# Substitutions in an antibody Fv modelled against a zinc-ribbon domain protein

## The starting design

The starting design was an antibody Fv of 225 residues, positioned mainly over loops of a zinc-ribbon domain containing protein from Betaproteobacteria.

Target sequence: MTISIDRSQWCRRSQRTTGHYDEDATEYEGIRCKCRLCTRSFVFTAEEQKNAYEVEKRFVWYLPKHCKECASHRESIEEPTKASRQEEGVSLNPVSC

Starting Fv sequence: VH: EVQLVESGGVLVKPGGSLKLSCAASGFTFSSNMMSWVRQTPEKRLEWVATITSLGRNTYYTDDVKGRFTVSRDNARNNLFLQMSHLRSEDTGIYYCSRSKNHIPGLFWGRGTTLTVSS VL: DIQMTQSPTSLSVSVGETVTITCRISENDDSPVAWYQQKEGKSPQLLVYANSRLADGVPSRFSGSGSGTQYSLKINSLQSEDFGNYYCQHYGTYPWTFGGGTKVEIK

Folding the sequences together gives this model.
């Protein structure tokens, strides 16, 4: 099963860059990520990418920091202070387009 | 095992022409964007050119536009850089570089040395 | 065009020390930053991409951080195998631009 890229649905900022896909790519593919909390590998799936970039309008350089299990507990476990978050640096944070 | 092997670098006089090659193996070449990056004698890295996975788009640093052409042969897993009107400032080690999902520089070849000198 | 100013140009440090290398981008265009290590006589190798993500096989003593116009590579508890040159790179929009490099020497 393939998950097609519709670049016209990317936010305006995203349309000015390539994101994780060059201009020849027509389909999303899973991207392996490492969870910052439990350190295990997980996949940011093609379906999740399409939703993130085309529906939720996240910036196309966005990648999740946490696996689904750790994300579901984020409010109680991983809501660090502002200082902690700033010290980690901000990856390509999803900015409302 | 991923391999990128550049070849074709030699001594060339200013104004000359030369074609560099990069032979790729150990990965799906046609799903990877490929780039040429050169390293000057002063050890600075300079991006030269990038070609998209299917070759539909090419991009160049301003210094080389009109003089260099990047191309690829996905059937034979080869990347090329055709160079003309070479100048002394083109001297350096030329690397081919592989990107996947726009993660730049996932793998670099060993480089091929071009010297442009009288 | 984006200019990247990398500092310091060189460092002389002892094993076990912490090193920080900085790149400043002339303007924020939302493009990501990568970091490379190049040992003498070898090709560059990717350490960090997307500002802060470690490439596969890179030791956890390396970390990347930053946003906007300022980015850093940190090496905690430097080991003898870490000497060499380090380069930042802006990518995601063309032209791609490298920083000028930082030579890290072991005392």
């Amino acid at each position: 099963m393939t998950i097609s890229i519709d670049r016209s649905q990317w936010c305006r900022r995203s349309q000015r860059t390539t994101g994780h896909y060059d201009e020849d790519a027509t389909e999303y593919e899973g991207i392996r990520c490492k969870c910052r909390l439990c350190t295990r590998s997980f996949v940011f799936t093609a379906e999740e990418q399409k939703n993130a970039y085309e529906v939720e309008k996240r910036f196309v350089w966005y990648l999740p920091k946490h696996c689904k299990e750790c994300a579901s507990h984020r409010e109680s476990i991983e809501e660090p202070t502002k200082a902690s978050r700033q010290e980690e640096g901000v990856s390509l944070n999803p900015v409302s387009c | 095992e991923v391999q990128l092997v550049e070849s074709g670098g030699v001594l060339v006089k200013p104004g000359g022409s030369l074609k560099l090659s990069c032979a790729a193996s150990g990965f799906t070449f046609s799903s990877n964007m490929m780039s040429w990056v050169r390293q000057t004698p002063e050890k600075r890295l300079e991006w030269v050119a990038t070609i998209t996975s299917l070759g539909r788009n090419t991009y160049y640093t301003d210094d080389v536009k009109g003089r260099f052409t990047v191309s690829r042969d996905n059937a034979r897993n080869n990347l090329f850089l055709q160079m003309s009107h070479l100048r002394s400032e083109d001297t350096g080690i030329y690397y081919c570089s592989r990107s996947k999902n726009h993660i730049p520089g996932l793998f670099w070849g060993r480089g091929t040395t071009l010297t442009v000198s009288s | 065009d984006i200019q990247m100013t990398q500092s310091p140009t060189s460092l002389s440090v002892s094993v076990g020390e912490t090193v920080t290398i900085t790149c400043r981008i002339s303007e924020n265009d939302d493009s990501p930053v990568a970091w490379y290590q190049q040992k003498e006589g070898k090709s560059p190798q990717l350490l960090v991409y997307a500002n802060s993500r470690l490439a596969d096989g890179v030791p956890s003593r390396f970390s990347g951080s930053g946003s906007g116009t300022q980015y850093s590579l940190k090496i905690n508890s430097l080991q003898s195998e870490d000497f060499g040159n380090y380069y930042c790179q802006h990518y995601g929009t063309y032209p791609w631009t490298f920083g000028g490099g930082t030579k890290v020497e072991i005392k």

All structures were computational models, and all binding outcomes were predictions drawn from them, not measurements. Heavy- and light-chain residues carry the prefixes H: and L:, while unprefixed residues belong to the target. Numbering is sequential along each chain.

CDR-H2 gathered around the acidic loop formed by Asp22, Glu23 and Asp24, offering hydrogen bonds from both backbone and side chains. CDR-H3 lay against His20 and formed a salt bridge with Glu29. The light chain reached Arg13, Thr17 and the stretch from Phe59 to Pro64. Each variant was built on, and compared with, the best design so far, termed the current lead.

## H:p.Thr52Ile and H:p.Tyr59Gly

The modelled interface deteriorated with this pair. H:Thr52 had hydrogen-bonded to Asp24, whereas isoleucine could only pack along the acidic loop. Glycine at H:59 gave up the tyrosine's hydrogen bond to Glu23 and made no lasting contact. Either the added bulk or the missing ring could have been responsible.

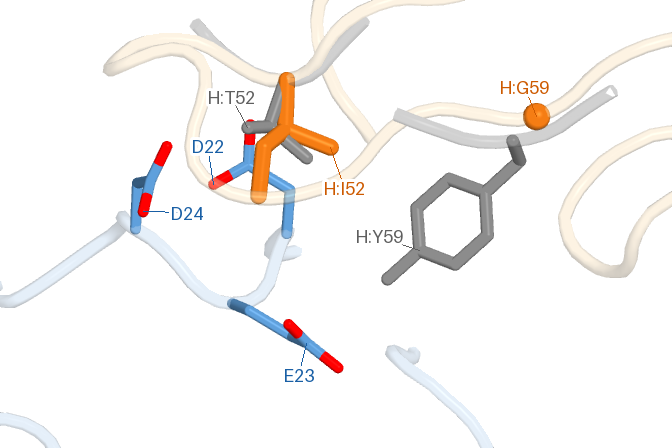
H:p.Thr52Ile and H:p.Tyr59Gly beside Asp22, Glu23 and Asp24, with old side chains in gray, new ones in orange and target residues in blue. Dashes in these pictures mark polar contacts in a single prediction; the description keeps to bonds found in a majority of the models.

## H:p.Leu54Asn and L:p.Thr93Trp

This variant came out behind in the prediction. H:Asn54 added a hydrogen bond to Asp24, and L:Trp93 rested on Arg13, Thr17 and Phe59, where threonine had only grazed the target. However, H:Gly55 lost its bond to Asp24, H:Arg56 its packing there, and H:Lys100 its salt bridge. These losses may have outweighed the local gains.

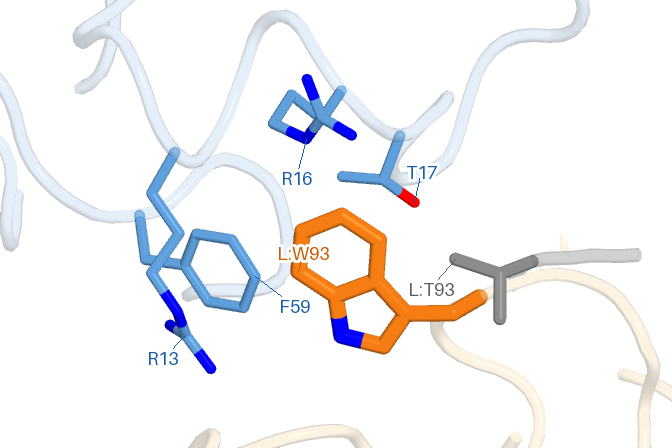
L:p.Thr93Trp with Arg13, Arg16, Thr17 and Phe59.

## L:p.Thr93Val

Alone, this substitution was predicted to be harmful. Valine resembles threonine in shape but lacks its hydroxyl, and both merely brushed Arg16 and Thr17. The contacts did not explain the result.

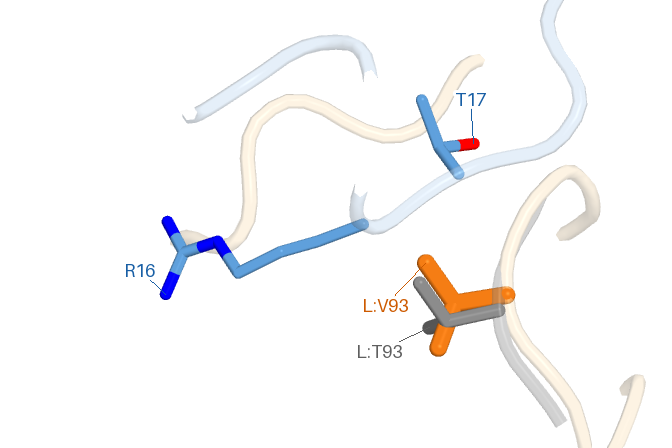
L:p.Thr93Val near Arg16 and Thr17.

## H:p.Tyr59Leu and H:p.Lys100Pro

The variant was inferior by the score, and its placement on the target was too uncertain for contacts to be assigned. Leucine could not reproduce the tyrosine's hydrogen bond to Glu23, nor proline the lysine's salt bridge with Glu29. Proline may also have distorted CDR-H3, but the two effects could not be separated.

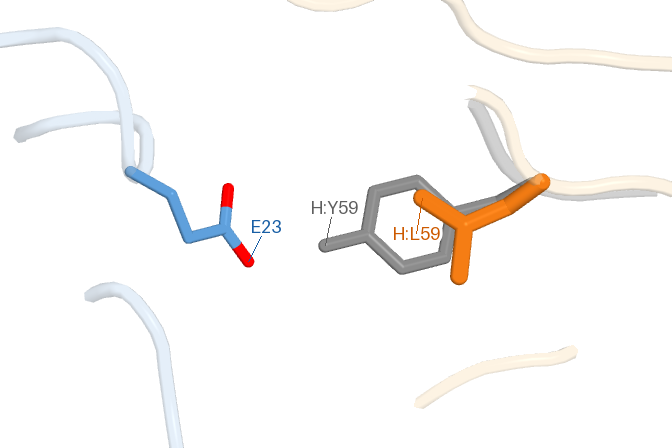
H:p.Tyr59Leu near Glu23, with the variant laid onto the earlier design's pose.

## H:p.Arg56Lys and H:p.Asn101Asp

Together, these substitutions left the prediction essentially unchanged. H:Lys56 retained arginine's backbone hydrogen bond and packing with Asp24, and H:Asp101 lay against His20 as asparagine had. H:Asn57 gained a bond to Asp24, while L:Arg53 lost one to the Pro64 backbone. The starting design remained the current lead.

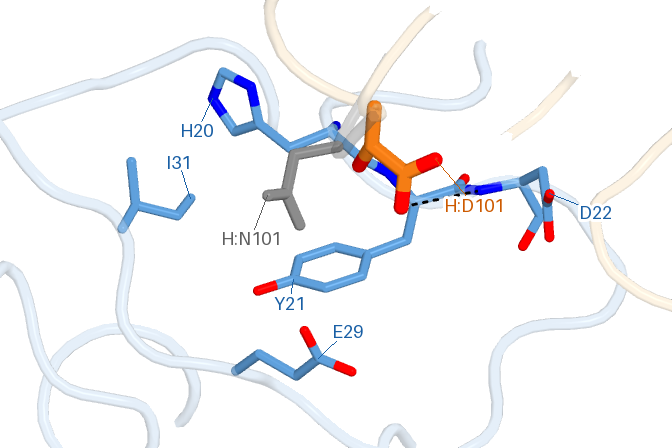
H:p.Asn101Asp among His20, Tyr21, Asp22, Glu29 and Ile31.

## H:p.Gly55Ser and H:p.Tyr59Phe

This pair was predicted to be harmless, though it offered no advantage and was not kept. H:Ser55 preserved the bond to Asp24, which came from the backbone. H:Phe59 packed against Glu23 instead of hydrogen-bonding to it. Since glycine and leucine at H:59 had both appeared in poorer variants, the ring may have mattered more than its hydroxyl.

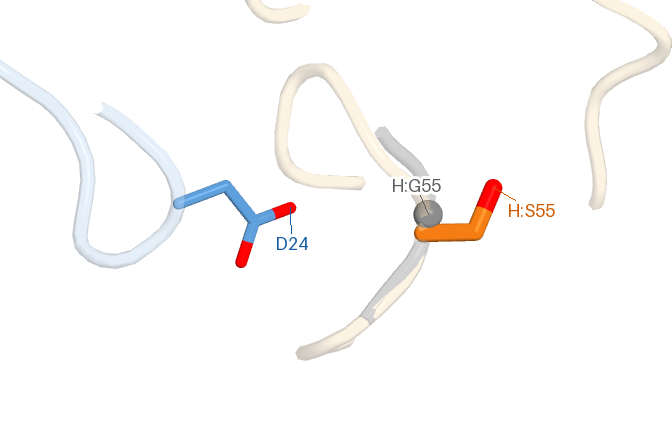
H:p.Gly55Ser beside Asp24.

## H:p.Thr52His and L:p.Asn51Phe

Here the modelled interface deteriorated and the Fv shifted. H:His52 touched Glu23 but gave up threonine's contacts with Asp22 and Asp24, while L:Phe51 found no stable partner where asparagine had skimmed Val90. The H:Gly55 bond to Asp24, the Glu29 salt bridge and the packing of H:Asn101 on His20 also disappeared. A ring at H:52 may have crowded the acidic loop.

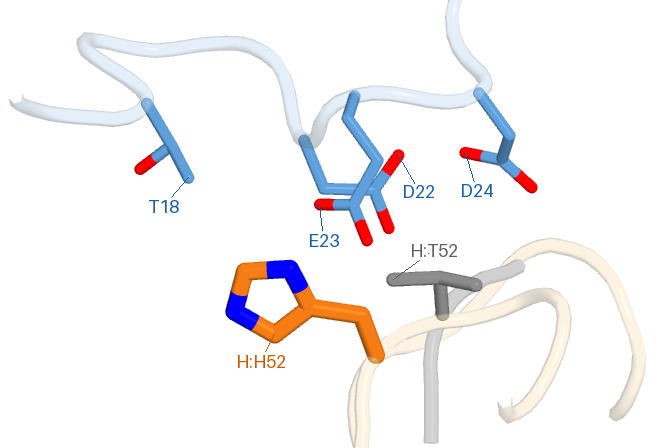
H:p.Thr52His with Thr18, Asp22, Glu23 and Asp24.

## H:p.Leu54Pro and L:p.Tyr91Ile

The prediction placed this variant behind the current lead. Proline has no backbone NH, so H:Pro54 could touch Asp24 but no longer donate a hydrogen bond to it. L:Ile91 still met Trp61, as tyrosine had. The pose moved, costing the H:Gly55 bond and contacts with His20 and Phe59. Disruption of the backbone donors around Asp24 was a plausible cause, though not an isolated one.

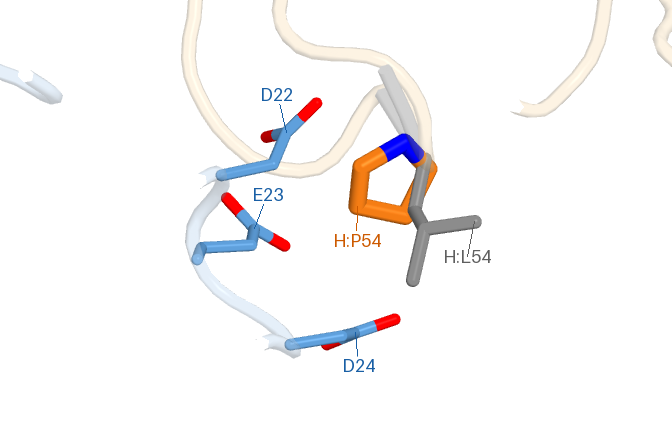
H:p.Leu54Pro near Asp22, Glu23 and Asp24, with the old binder laid onto the new pose.

## L:p.Pro32Ala and L:p.Gly92Thr

By the score, this variant was level with the current lead, and it was not adopted. L:Ala32 maintained proline's contact with Trp61. L:Thr92 exchanged glycine's backbone bond to Thr17 for bonding to Thr18 and packing on Phe59. In the shifted pose, L:Tyr94 reached Thr18 but H:Asn101 left His20, so gains and losses apparently balanced.

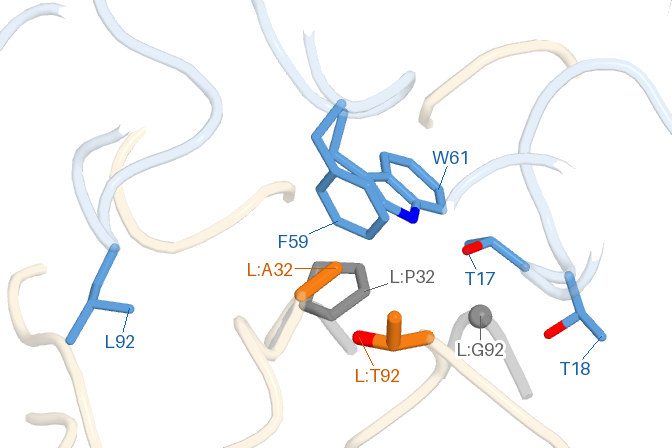
L:p.Gly92Thr and L:p.Pro32Ala with Thr17, Thr18, Phe59, Trp61 and Leu92.

## L:p.Ser52Phe and L:p.Gly92Ala

The modelled interface improved with this pair, which became the current lead. L:Ser52 had made no consistent contact, but phenylalanine packed against Arg36 and Lys65, whose long side chains can accommodate an aromatic face. L:Ala92 traded the Thr17 bond for packing on Trp61. As the Fv repositioned, L:Tyr94 met Thr18 and L:Asp30 left Phe59. Added nonpolar contact probably helped, although neither substitution was tested alone.

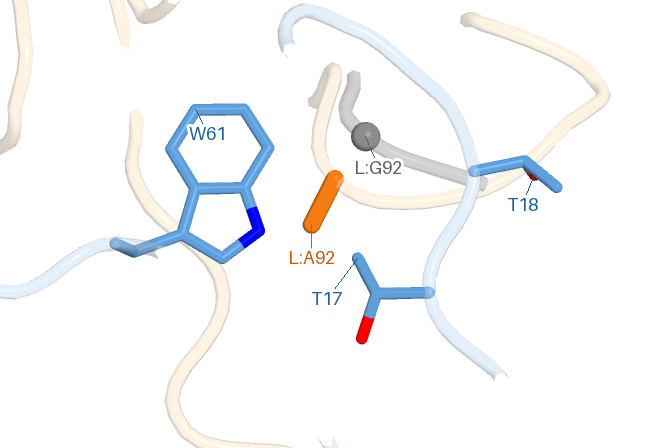
L:p.Gly92Ala with Thr17, Thr18 and Trp61.

## L:p.Arg53Glu and L:p.Asp56Asn

These substitutions were predicted to be harmful. L:Arg53 had packed on Leu63 and bonded to the backbone of Leu63 and Pro64. Glutamate bonded instead to the Lys34 backbone, forming no salt bridge despite the basic residues nearby. Neither residue at L:56 engaged the target steadily. The pose shifted, separating L:Phe52 from Lys65 and L:Tyr94 from Thr18, and the loss of packing around Leu63 may have contributed to the decline.

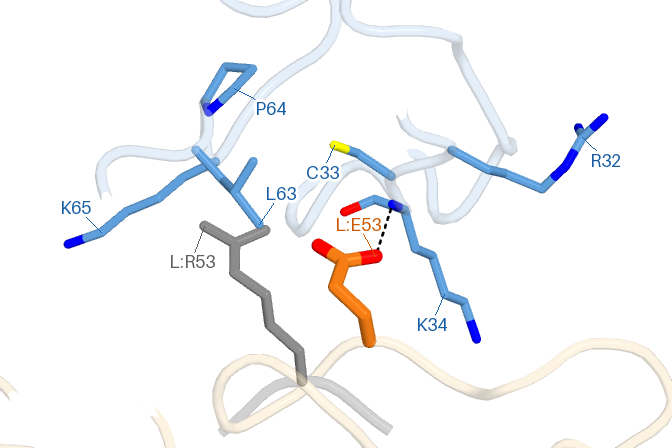
L:p.Arg53Glu with Arg32, Cys33, Lys34, Leu63, Pro64 and Lys65.

## H:p.Arg56Lys

On its own, this substitution was superior by the score and was carried forward. Lysine kept the positive charge, backbone bond and packing at Asp24, while H:Asn57 again gained a bond to that residue. The slimmer side chain may have let CDR-H2 settle more favorably. Its earlier neutral result could have reflected either the accompanying H:p.Asn101Asp or the different light chain.

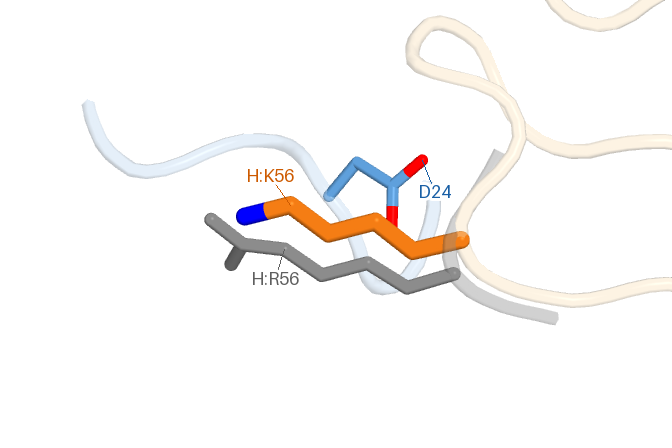
H:p.Arg56Lys beside Asp24.

## H:p.Leu54Phe and L:p.Tyr91Phe

This variant came out even in the prediction and was set aside. H:Phe54 preserved both the backbone bond and the packing at Asp24, and L:Phe91 stayed against Trp61, suggesting that the tyrosine hydroxyl was dispensable. Elsewhere, H:Asn101 took over the Ile31 contact from H:His102, which bonded to the Val60 backbone, and L:Asp30 packed on Arg13.

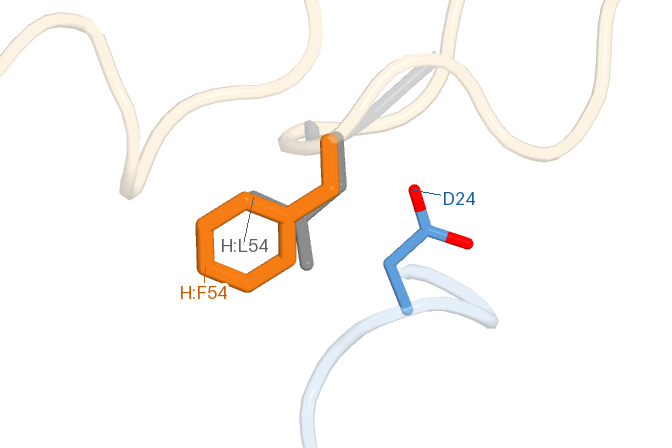
H:p.Leu54Phe beside Asp24.

## H:p.Asn101His

The modelled interface neither improved nor deteriorated appreciably, so the current lead stood. Asparagine, by now, lay against Tyr21. Histidine kept that contact, added packing on Ile31 and hydrogen-bonded to Glu29. However, H:His102 released Ile31 while gaining a bond to the Val60 backbone, so the new packing may simply have replaced the old.

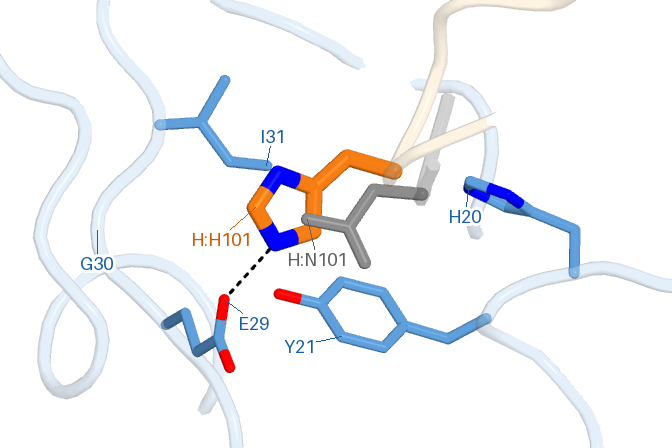
H:p.Asn101His among His20, Tyr21, Glu29, Gly30 and Ile31.

## L:p.Tyr49Phe and L:p.Arg53Met

This pair came out ahead in the prediction and became the current lead. The framework residue L:Tyr49 had scarcely reached Arg32, whereas phenylalanine packed on Leu63. L:Met53 gave up arginine's hydrogen bonds but lay against Cys33, Lys34 and Leu63. L:Leu54 also reached Lys34 and H:His102 bonded to the Val60 backbone, although H:Asn57 lost its bond to Asp24. Unlike glutamate, methionine kept Leu63 covered, and this patch appeared to suit nonpolar side chains, though the credit could not be divided between the two.

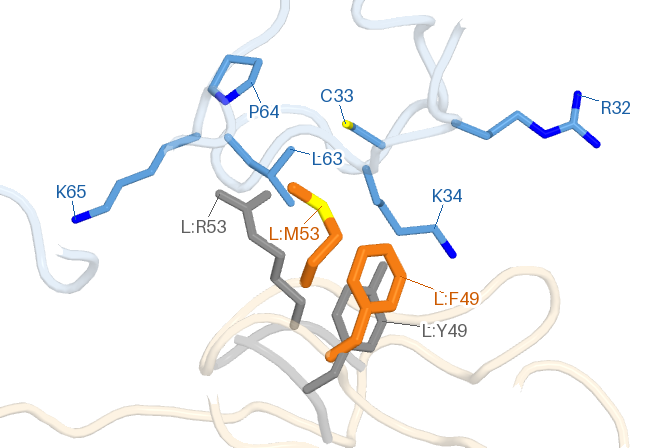
L:p.Arg53Met and L:p.Tyr49Phe with Arg32, Cys33, Lys34, Leu63, Pro64 and Lys65.

## H:p.Thr52Val and H:p.His102Met

The combination was predicted to be harmless but no more, and it was not retained. H:Val52 still packed on Asp24 without threonine's hydrogen bond, suggesting that small size mattered more than the hydroxyl. H:Met102 kept the backbone pairing with His20 and the packing on Tyr21, Ile31 and Trp61, but lost histidine's contact with Leu63 and its bonds to Tyr53 and Val60. L:Ala92 exchanged Trp61 packing for a backbone bond to His20.

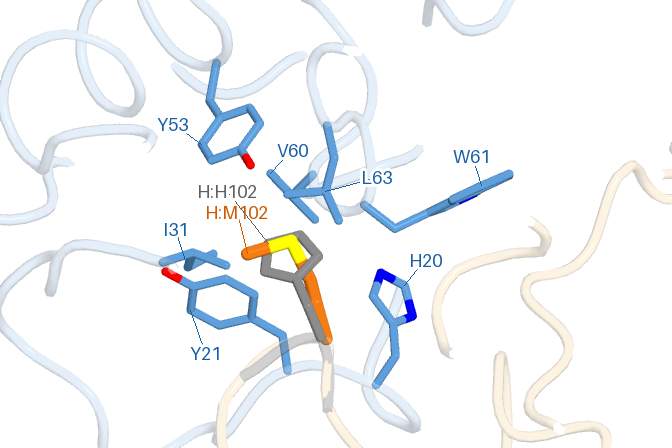
H:p.His102Met among His20, Tyr21, Ile31, Tyr53, Val60, Trp61 and Leu63.

## H:p.Gly55Tyr

This substitution made little difference to the score and was not kept. Tyrosine, like glycine and serine, bonded to Asp24 through its backbone, which probably explained the tolerance for such different side chains.

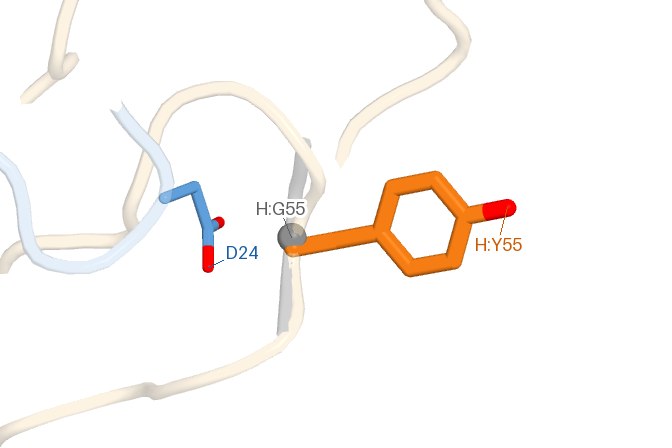
H:p.Gly55Tyr beside Asp24.

## The final design

The best design overall carried H:p.Arg56Lys, L:p.Tyr49Phe, L:p.Ser52Phe, L:p.Arg53Met and L:p.Gly92Ala. It was far superior to the starting design by the score, and its interface was modelled with confidence.

Final Fv sequence: VH: EVQLVESGGVLVKPGGSLKLSCAASGFTFSSNMMSWVRQTPEKRLEWVATITSLGKNTYYTDDVKGRFTVSRDNARNNLFLQMSHLRSEDTGIYYCSRSKNHIPGLFWGRGTTLTVSS VL: DIQMTQSPTSLSVSVGETVTITCRISENDDSPVAWYQQKEGKSPQLLVFANFMLADGVPSRFSGSGSGTQYSLKINSLQSEDFGNYYCQHYATYPWTFGGGTKVEIK

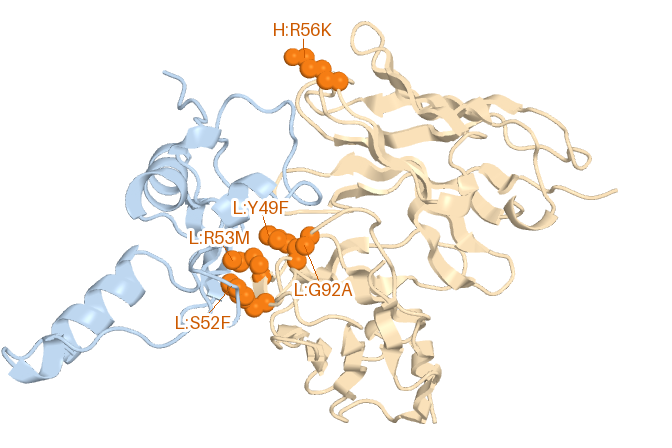
The whole final complex, with the target in pale blue, the binder in pale orange and side chains that differ from the start as orange spheres.

## What the predictions favored

At the acidic loop, the predictions favored intact backbone donors from H:53 to H:56, directed at Asp22 and Asp24. They were compatible with a small residue at H:52, leucine or phenylalanine at H:54, varied side chains at H:55 and an aromatic ring at H:59, and they preferred lysine at H:56.

In the centre, H:Lys100 paired with Glu29, and H:102 accepted histidine or methionine against Tyr21, Ile31 and Trp61. CDR-L3 held Thr18 to His20 through L:Tyr91, L:Tyr94 and L:Trp96, with L:Ala92 against Trp61. On the light-chain flank, the predictions favored nonpolar residues at L:49, L:52 and L:53, covering Leu63 and the neighboring Lys34, Arg36 and Lys65, while L:Asp56 formed a salt bridge with Arg32.

The predictions argued against larger residues at H:52, loss of the ring at H:59 or L:91, asparagine or proline at H:54, proline at H:100, glutamate at L:53 and replacement of L:Thr93. Of these cautions, only valine at L:93 was tested alone, so the rest remained inferences from paired substitutions.